# Shaping a minibinder for a TfoX N-terminal domain

The target is a TfoX N-terminal domain-containing protein from Alphaproteobacteria, possibly just one domain of it. The binding site is a strand surface with flanking loops, which a helical minibinder meets mainly through its second and third helices.

Target sequence: MPTPEQSQLCARIRNTLKTPHPVREVRMFGAIAFMVDERMVVAAHKNGDLLVRVDPQQSAALLCRDDTRQAEMGTGRAMGPGWLVAEGPLSEEQTAFWLGVAMTYHAQSGSSA

Starting binder: NFMNKKEVRKAIEERVEEYKEGGTIGSLFPFIAWISSQSRLSVDELIEVAEEVAKKSKIVDAQ

Predicted complex (target, then binder):
């Protein structure tokens, strides 16, 4: 069952992620992952944070934002430069920004995988 | 270079044991998301493996 924070974030993602590409929402250990072309682009955490896949070469620049931190796998282990967390609650503007970043990376990765 | 299904299952099992020793259930999702980038398993195969491991470990938020 989604938390209120997660539900609000998912609604904003749905409103922002208006794409002709196939989209699926997948529950994964309490998070809701948004799969575009069967690839994860973002995930909504129970606490309202957003996990975002990004171009690893853009990670350092993106981390300069006030709302951003490096994603971790727990126990202090980093997920690598291609995985960032946008700290919630996210405004409509923040959501649009991060989905734009994620979808740009998704397009660069292509659908050939 | 990509993990096969057997390697994915083992990695998830090891992370679940780490969770039982003091992790939070929310910490499993980032690990699983990361594995999706390290494997050629389909999303459905990955979910199946993760749910199987979570069920055996009685993790509350498994679907």
């Amino acid at each position: 069952m989604p938390t209120p924070e997660q539900s609000q974030l998912c609604a904003r993602i749905r409103n922002t992620l208006k794409t002709p590409h196939p989209v699926r929402e997948v529950r994964m250990f309490g998070a809701i992952a948004f799969m575009v072309d069967e690839r994860m682009v973002v995930a909504a955490h129970k606490n309202g944070d957003l996990l975002v896949r990004v171009d690893p070469q853009q990670s350092a620049a993106l981390l300069c934002r006030d709302d951003t931190r490096q994603a971790e796998m727990g126990t202090g282990r980093a997920m690598g430069p291609g995985w960032l967390v946008a700290e919630g609650p996210l405004s409509e503007e923040q959501t649009a920004f991060w989905l734009g970043v994620a979808m740009t990376y998704h397009a660069q990765s292509g659908s050939s995988a | 270079n990509f993990m096969n299904k057997k390697e994915v299952r083992k990695a998830i099992e090891e992370r679940v044991e780490e969770y039982k020793e003091g992790g939070t259930i929310g910490s499993l999702f980032p690990f699983i998301a990361w594995i999706s980038s390290q494997s050629r398993l389909s999303v459905d195969e990955l979910i199946e493996v993760a749910e199987e491991v979570a069920k055996k470990s009685k993790i509350v938020d498994a679907q």

All structures and outcomes here come from computation, with nothing measured in the lab. Each step mutates the parent, the best design so far, and is compared with it. Mutations are always in the binder.

## 1. Phe31→Leu

Binder Phe31, in helix 2, rests against target Met73. What happens to predicted binding with leucine there?

It likely goes up, and this variant becomes the parent. Leu31 only grazes Met73, while binder Phe29 and Glu51 gain contact with the target's own Phe29. A smaller side chain may let the helix settle better.

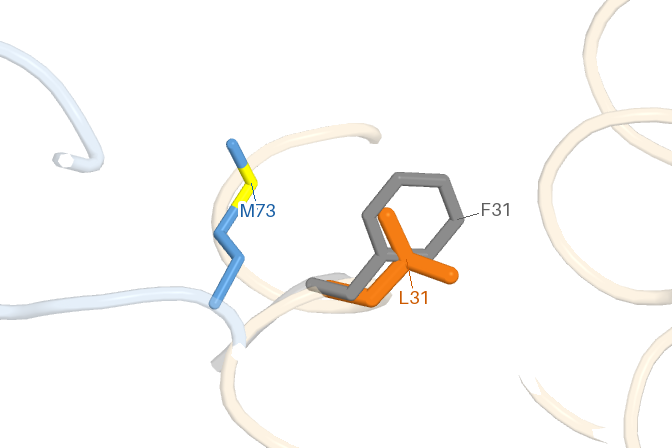
Phe31→Leu beside target Met73, with the old side chain gray, the new one orange and target residues blue. The close-ups each come from a single predicted structure, whose polar contacts are dashed; some don't hold up in repeat predictions, and the text doesn't count them.

## 2. Arg15→Met/Ala33→Val

Arg15 in helix 1 hydrogen-bonds to the backbone of target Met73, and Ala33 in helix 2 sits against target Met40 and Trp83. Does the modelled binder become less sticky?

Yes, less sticky, so the parent stays. Met15 touches target Gly74 without the hydrogen bond, and Val33 adds target Leu51. The lost bond or crowding by the branched valine could be responsible.

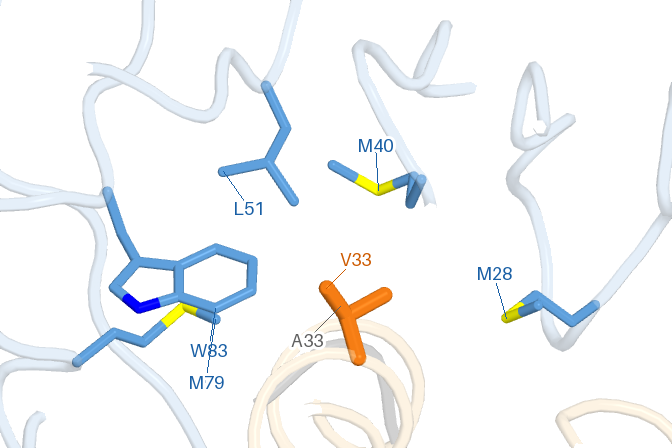
Ala33→Val among target Met40, Leu51 and Trp83.

## 3. Glu18→Leu

Glu18 in helix 1 has no steady target contact in this parent. Does leucine make for a weaker predicted binder?

Not weaker, just about equivalent, and the parent is kept. Leu18 merely brushes target Arg77, probably burying too little surface to matter.

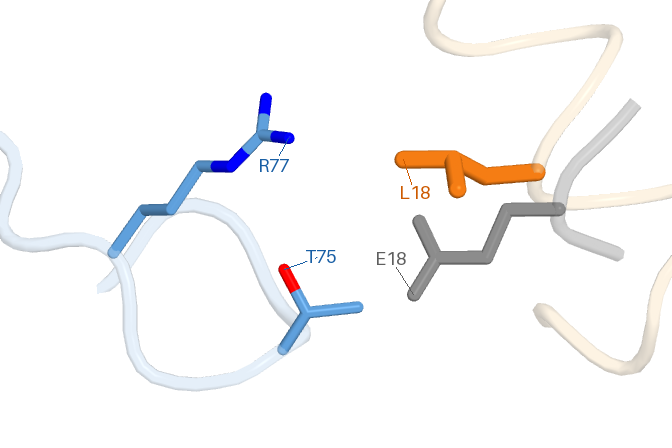
Glu18→Leu near target Thr75 and Arg77.

## 4. Arg15→Tyr/Phe29→Trp

Arg15 bonds to the target's Met73 backbone, while binder Phe29 in helix 2 nestles among target Met28, Phe29, Ala31, Ala43 and Leu51. True or false: these mutations change predicted binding very little.

True, and neither is kept. Tyr15 skims target Met73 and Gly74. Trp29 retains most of the pocket and hydrogen-bonds to target His45. The pocket seems to accept a larger ring, though a gain there could mask a loss at position 15.

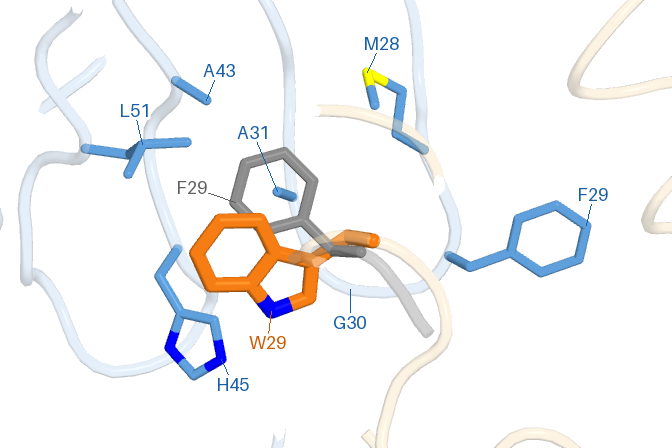
Phe29→Trp among target Met28, Phe29, His45 and Leu51.

## 5. Ser27→His/Ser39→Thr

Neither Ser27 in helix 2 nor Ser39 in the following loop touches the target steadily. Should I worry that mutating them wrecks predicted binding?

No, the pair should enhance it, and both mutations carry forward. Neither new residue makes steady contact, and binder Phe29 loses touch with target Phe29, so the contacts do not explain the gain.

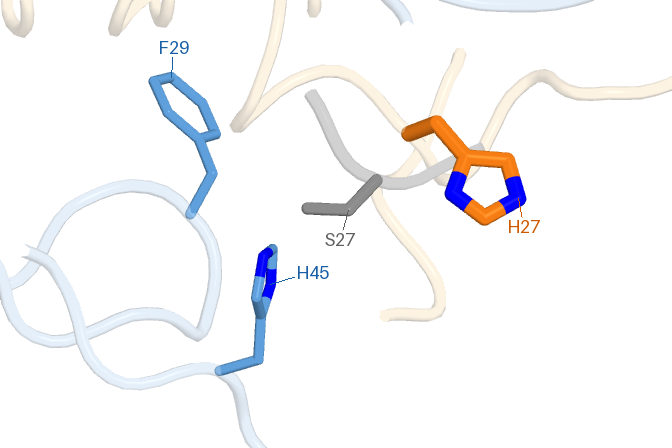
Ser27→His with target Phe29 and His45.

## 6. Pro30→Gln/Ala54→Glu

Pro30 in helix 2 leans on target Met79, while Ala54 in helix 3 has no steady partner in this parent. Which way does predicted binding move?

It likely goes down, and the parent stands. Yet Gln30 hydrogen-bonds to target His45 and the Glu72 backbone, and lies against Leu51 and Met79. Glu54 meets target Phe29, which binder Glu51 leaves. Pressing a carboxylate against that nonpolar ring may cost more than the new bonds return.

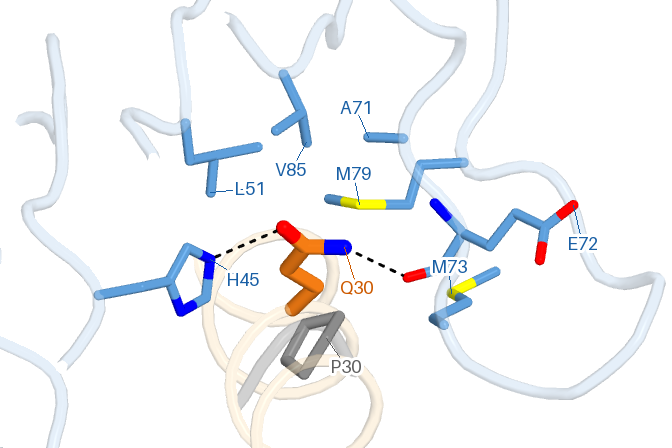
Pro30→Gln with target His45, Leu51, Glu72 and Met79.

## 7. Gly26→Glu/Pro30→Gln

Gly26 in helix 2 makes no steady contact, and Pro30 still leans on target Met79. Is this variant predicted to be less sticky?

No, it comes out stickier and becomes the parent. Gln30 makes the same bonds as in step 6, and binder His27 again reaches target Glu72 and Met73. Glu26 lies against target His45 and forms a salt bridge with Arg69, despite the like charge of target Asp49 nearby. Since both steps share Gln30, its companions probably explain the difference: Glu26 helps, Glu54 hurts, or both.

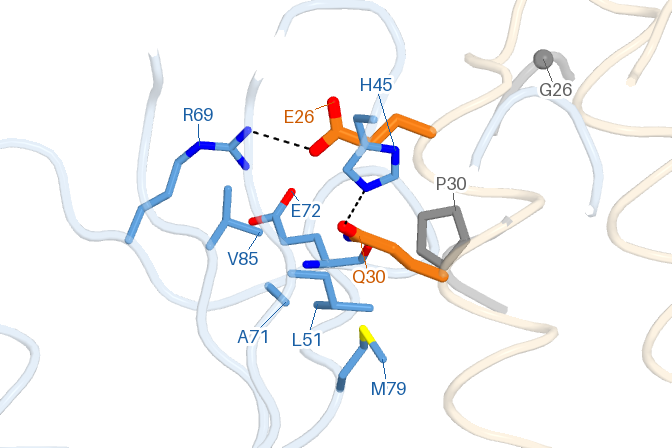
Gly26→Glu/Pro30→Gln with target His45, Arg69, Glu72 and Met79.

## 8. Leu28→Ala/Asp61→Glu

Leu28 in helix 2 covers target Phe29, while Asp61 in the binder's tail has no steady contact here. Might these mutations weaken the modelled binding?

Yes, they give a weaker predicted binder and are dropped. Ala28 hardly reaches target Phe29, and Glu61 moves against it. Binder Arg15 also loses its hydrogen bond, and binder Ile32 parts from target Met28. Trading hydrophobic cover for an acid is a plausible cause, though the mutations are not separated.

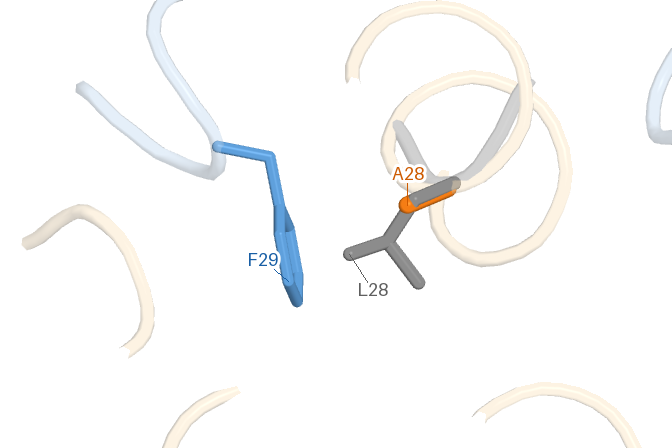
Leu28→Ala beside target Phe29.

## 9. Glu18→Arg/Ser36→Lys

Glu18 has no steady partner, and Ser36 in helix 2 lightly touches target Met40. True or false: making both positive leaves predicted binding nearly unchanged.

False; it deteriorates sharply, and the parent remains. Arg18 grazes target Thr75, and Lys36 finds no steady contact. These small shifts do not account for the loss, though added positive charge may suit an arginine-bearing surface poorly.

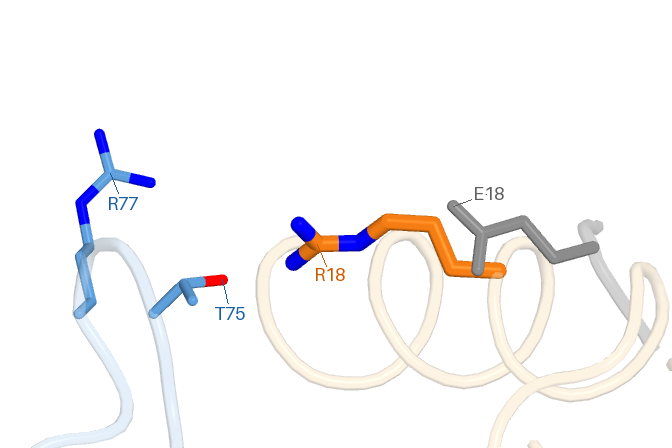
Glu18→Arg near target Thr75 and Arg77.

## 10. Arg15→His/Phe29→Tyr

Arg15 bonds to the target's Met73 backbone and lies against like-charged Arg77. Binder Phe29 fills its pocket, which now includes target Ala33, Met40 and His45. Is there reason to fear for predicted binding?

No, the pair seems to leave it alone, and the parent is unchanged. His15 keeps the backbone bond. Tyr29 holds target Met28, Ala31, His45 and Leu51. Binder Gln30 loses its bond to target His45, while binder Ser37 gains one to target Trp83, so the changes may cancel.

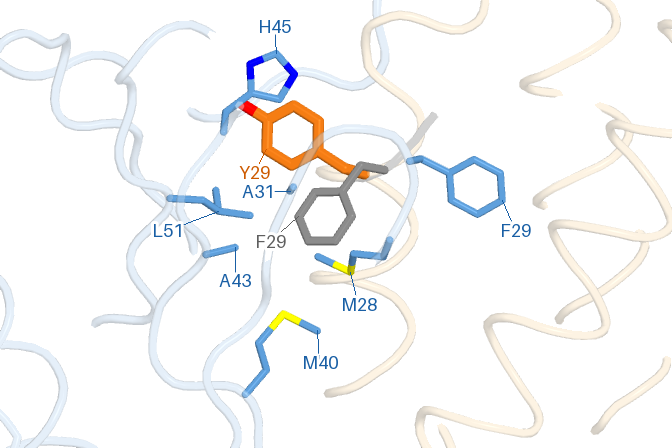
Phe29→Tyr among target Met28, Ala31, His45 and Leu51.

## 11. Ile25→Ala

Ile25 in helix 2 presses on target Phe29. What does alanine do to predicted binding?

It likely lowers it, so Ile25 stays. Ala25 scarcely reaches the ring, and the other contacts hold. This lone mutation suggests that hydrophobic bulk against target Phe29 matters.

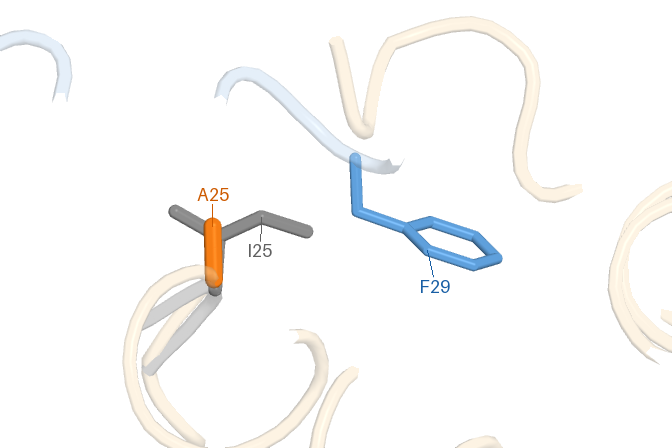
Ile25→Ala beside target Phe29.

## 12. His27→Tyr

His27 lies along target Glu72, Met73 and Gly74. With tyrosine, does the binder lose stickiness in the prediction?

No, it is about equally sticky, and His27 is retained. Tyr27 adds a hydrogen bond to target Glu72 and contact with Thr75, but binder Glu26 loses its salt bridge to target Arg69. One may offset the other.

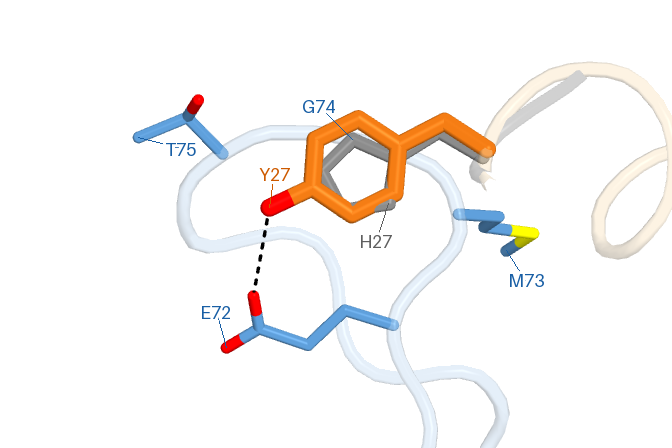
His27→Tyr along target Glu72, Met73, Gly74 and Thr75.

## 13. Glu18→Asp/Ala62→Leu

Glu18 has no steady contact, while Ala62 in the tail makes a backbone-to-backbone hydrogen bond with target Gly30. Would this variant be expected to bind more weakly?

Not more weakly; the prediction is about level, and the parent stays. Asp18 also finds no partner. Leu62 swaps the backbone bond for contact with target Phe29, apparently an even trade.

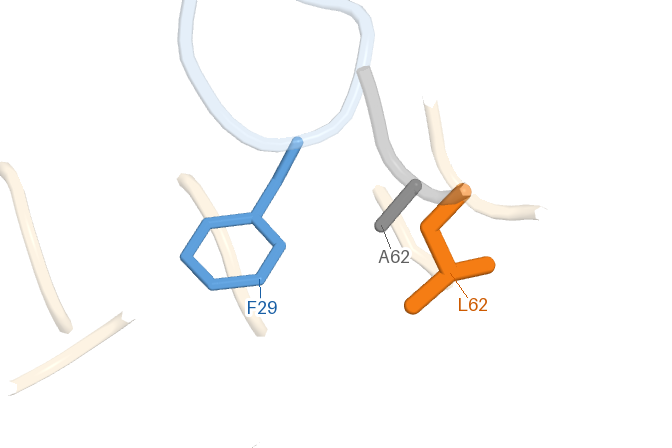
Ala62→Leu beside target Phe29.

## 14. Glu26→Ile/Ala33→Arg

Glu26 touches target His45 and pairs with Arg69, and binder Ala33 tucks against target Met40 and Trp83. True or false: these mutations make little difference to predicted binding.

False; it falls steeply, and both are discarded. The variant cannot be placed reliably on the target, so its contacts are unknown. Isoleucine cannot form the salt bridge, and arginine probably brings too much bulk and charge to a snug nonpolar spot. Either could be to blame.

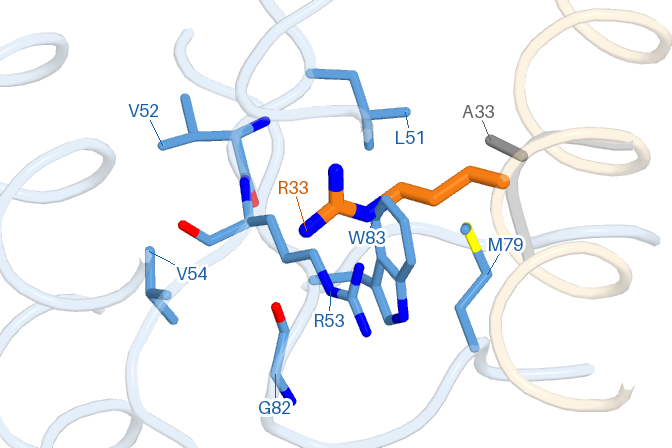
Ala33→Arg, laid onto the parent's pose, near target Leu51, Arg53, Met79 and Trp83.

## 15. Gln30→Arg

Gln30 bonds to target His45 and the Glu72 backbone, and touches Leu51 and Met79. Should I be concerned about arginine here?

Yes, binding is predicted to worsen greatly, so Gln30 stays. Arg30 keeps the backbone bond but leaves target His45 and Leu51 and comes close to target Arg69, while binder Glu26 loses its salt bridge. Step 10 tolerates losing the His45 bond, and step 12 the bridge, which points to charge repulsion or the added bulk.

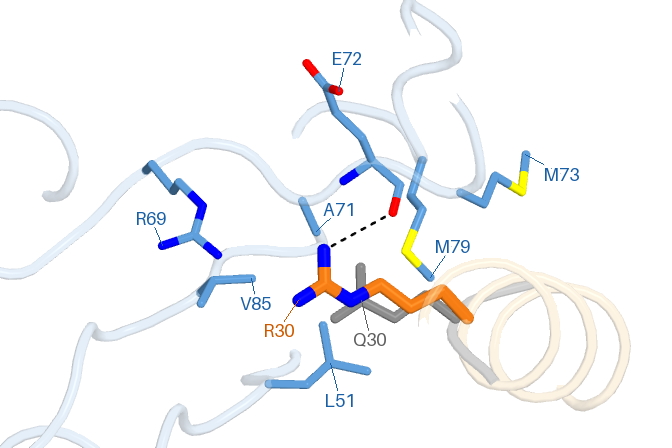
Gln30→Arg with target Leu51, Arg69, Glu72 and Met79.

## 16. Leu31→Met

Leu31 sits against target Met73 in this parent. How does predicted binding respond to methionine?

It likely stays put, and Leu31 is kept. Met31 makes the same contact, suggesting that either aliphatic side chain serves.

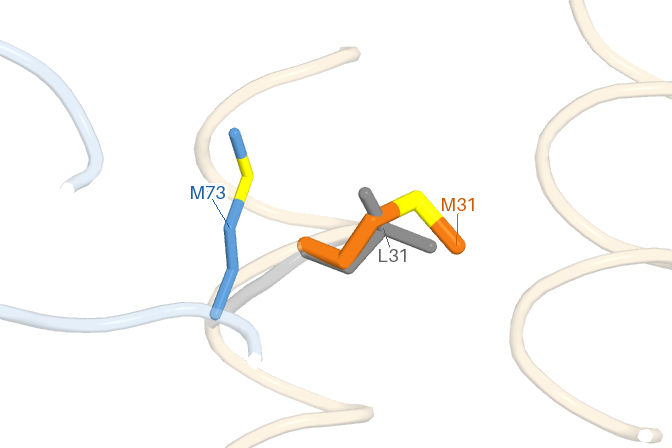
Leu31→Met beside target Met73.

## What does this target want from a binder?

The best design comes from step 7 and carries Gly26→Glu/Ser27→His/Pro30→Gln/Phe31→Leu/Ser39→Thr. It is predicted to bind far better than the starting design, with a confidently modelled interface.

Final binder: NFMNKKEVRKAIEERVEEYKEGGTIEHLFQLIAWISSQTRLSVDELIEVAEEVAKKSKIVDAQ

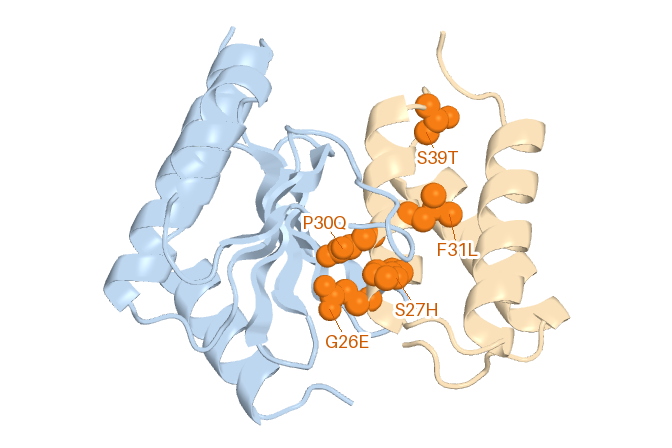
The final complex, with the target pale blue, the binder pale orange and side chains that differ from the start as orange spheres.

The predictions favor a hydrophobic core on helix 2. Binder Phe29 fills the pocket around target Met28, Ala31 and Leu51, and other aromatics appear tolerated in paired mutations. Binder Ile25, Leu28 and Ile32 cover target Phe29, with the clearest evidence for bulk at position 25. Position 31 favors leucine or methionine against target Met73, and alanine seems to suit position 33. Binder Trp34 and helix 3's Val43, Asp44 and Ile47 also make contacts but are never varied.

At the polar rim, the predictions favor neutral Gln30 together with acidic Glu26 near target His45 and Arg69, and histidine or tyrosine at binder position 27 along the target's Glu72 loop.

They argue most directly against arginine at binder position 30 and alanine at 25. Paired mutations also caution against enlarging position 33, shrinking 28, placing acids against target Phe29, and making both 18 and 36 positive.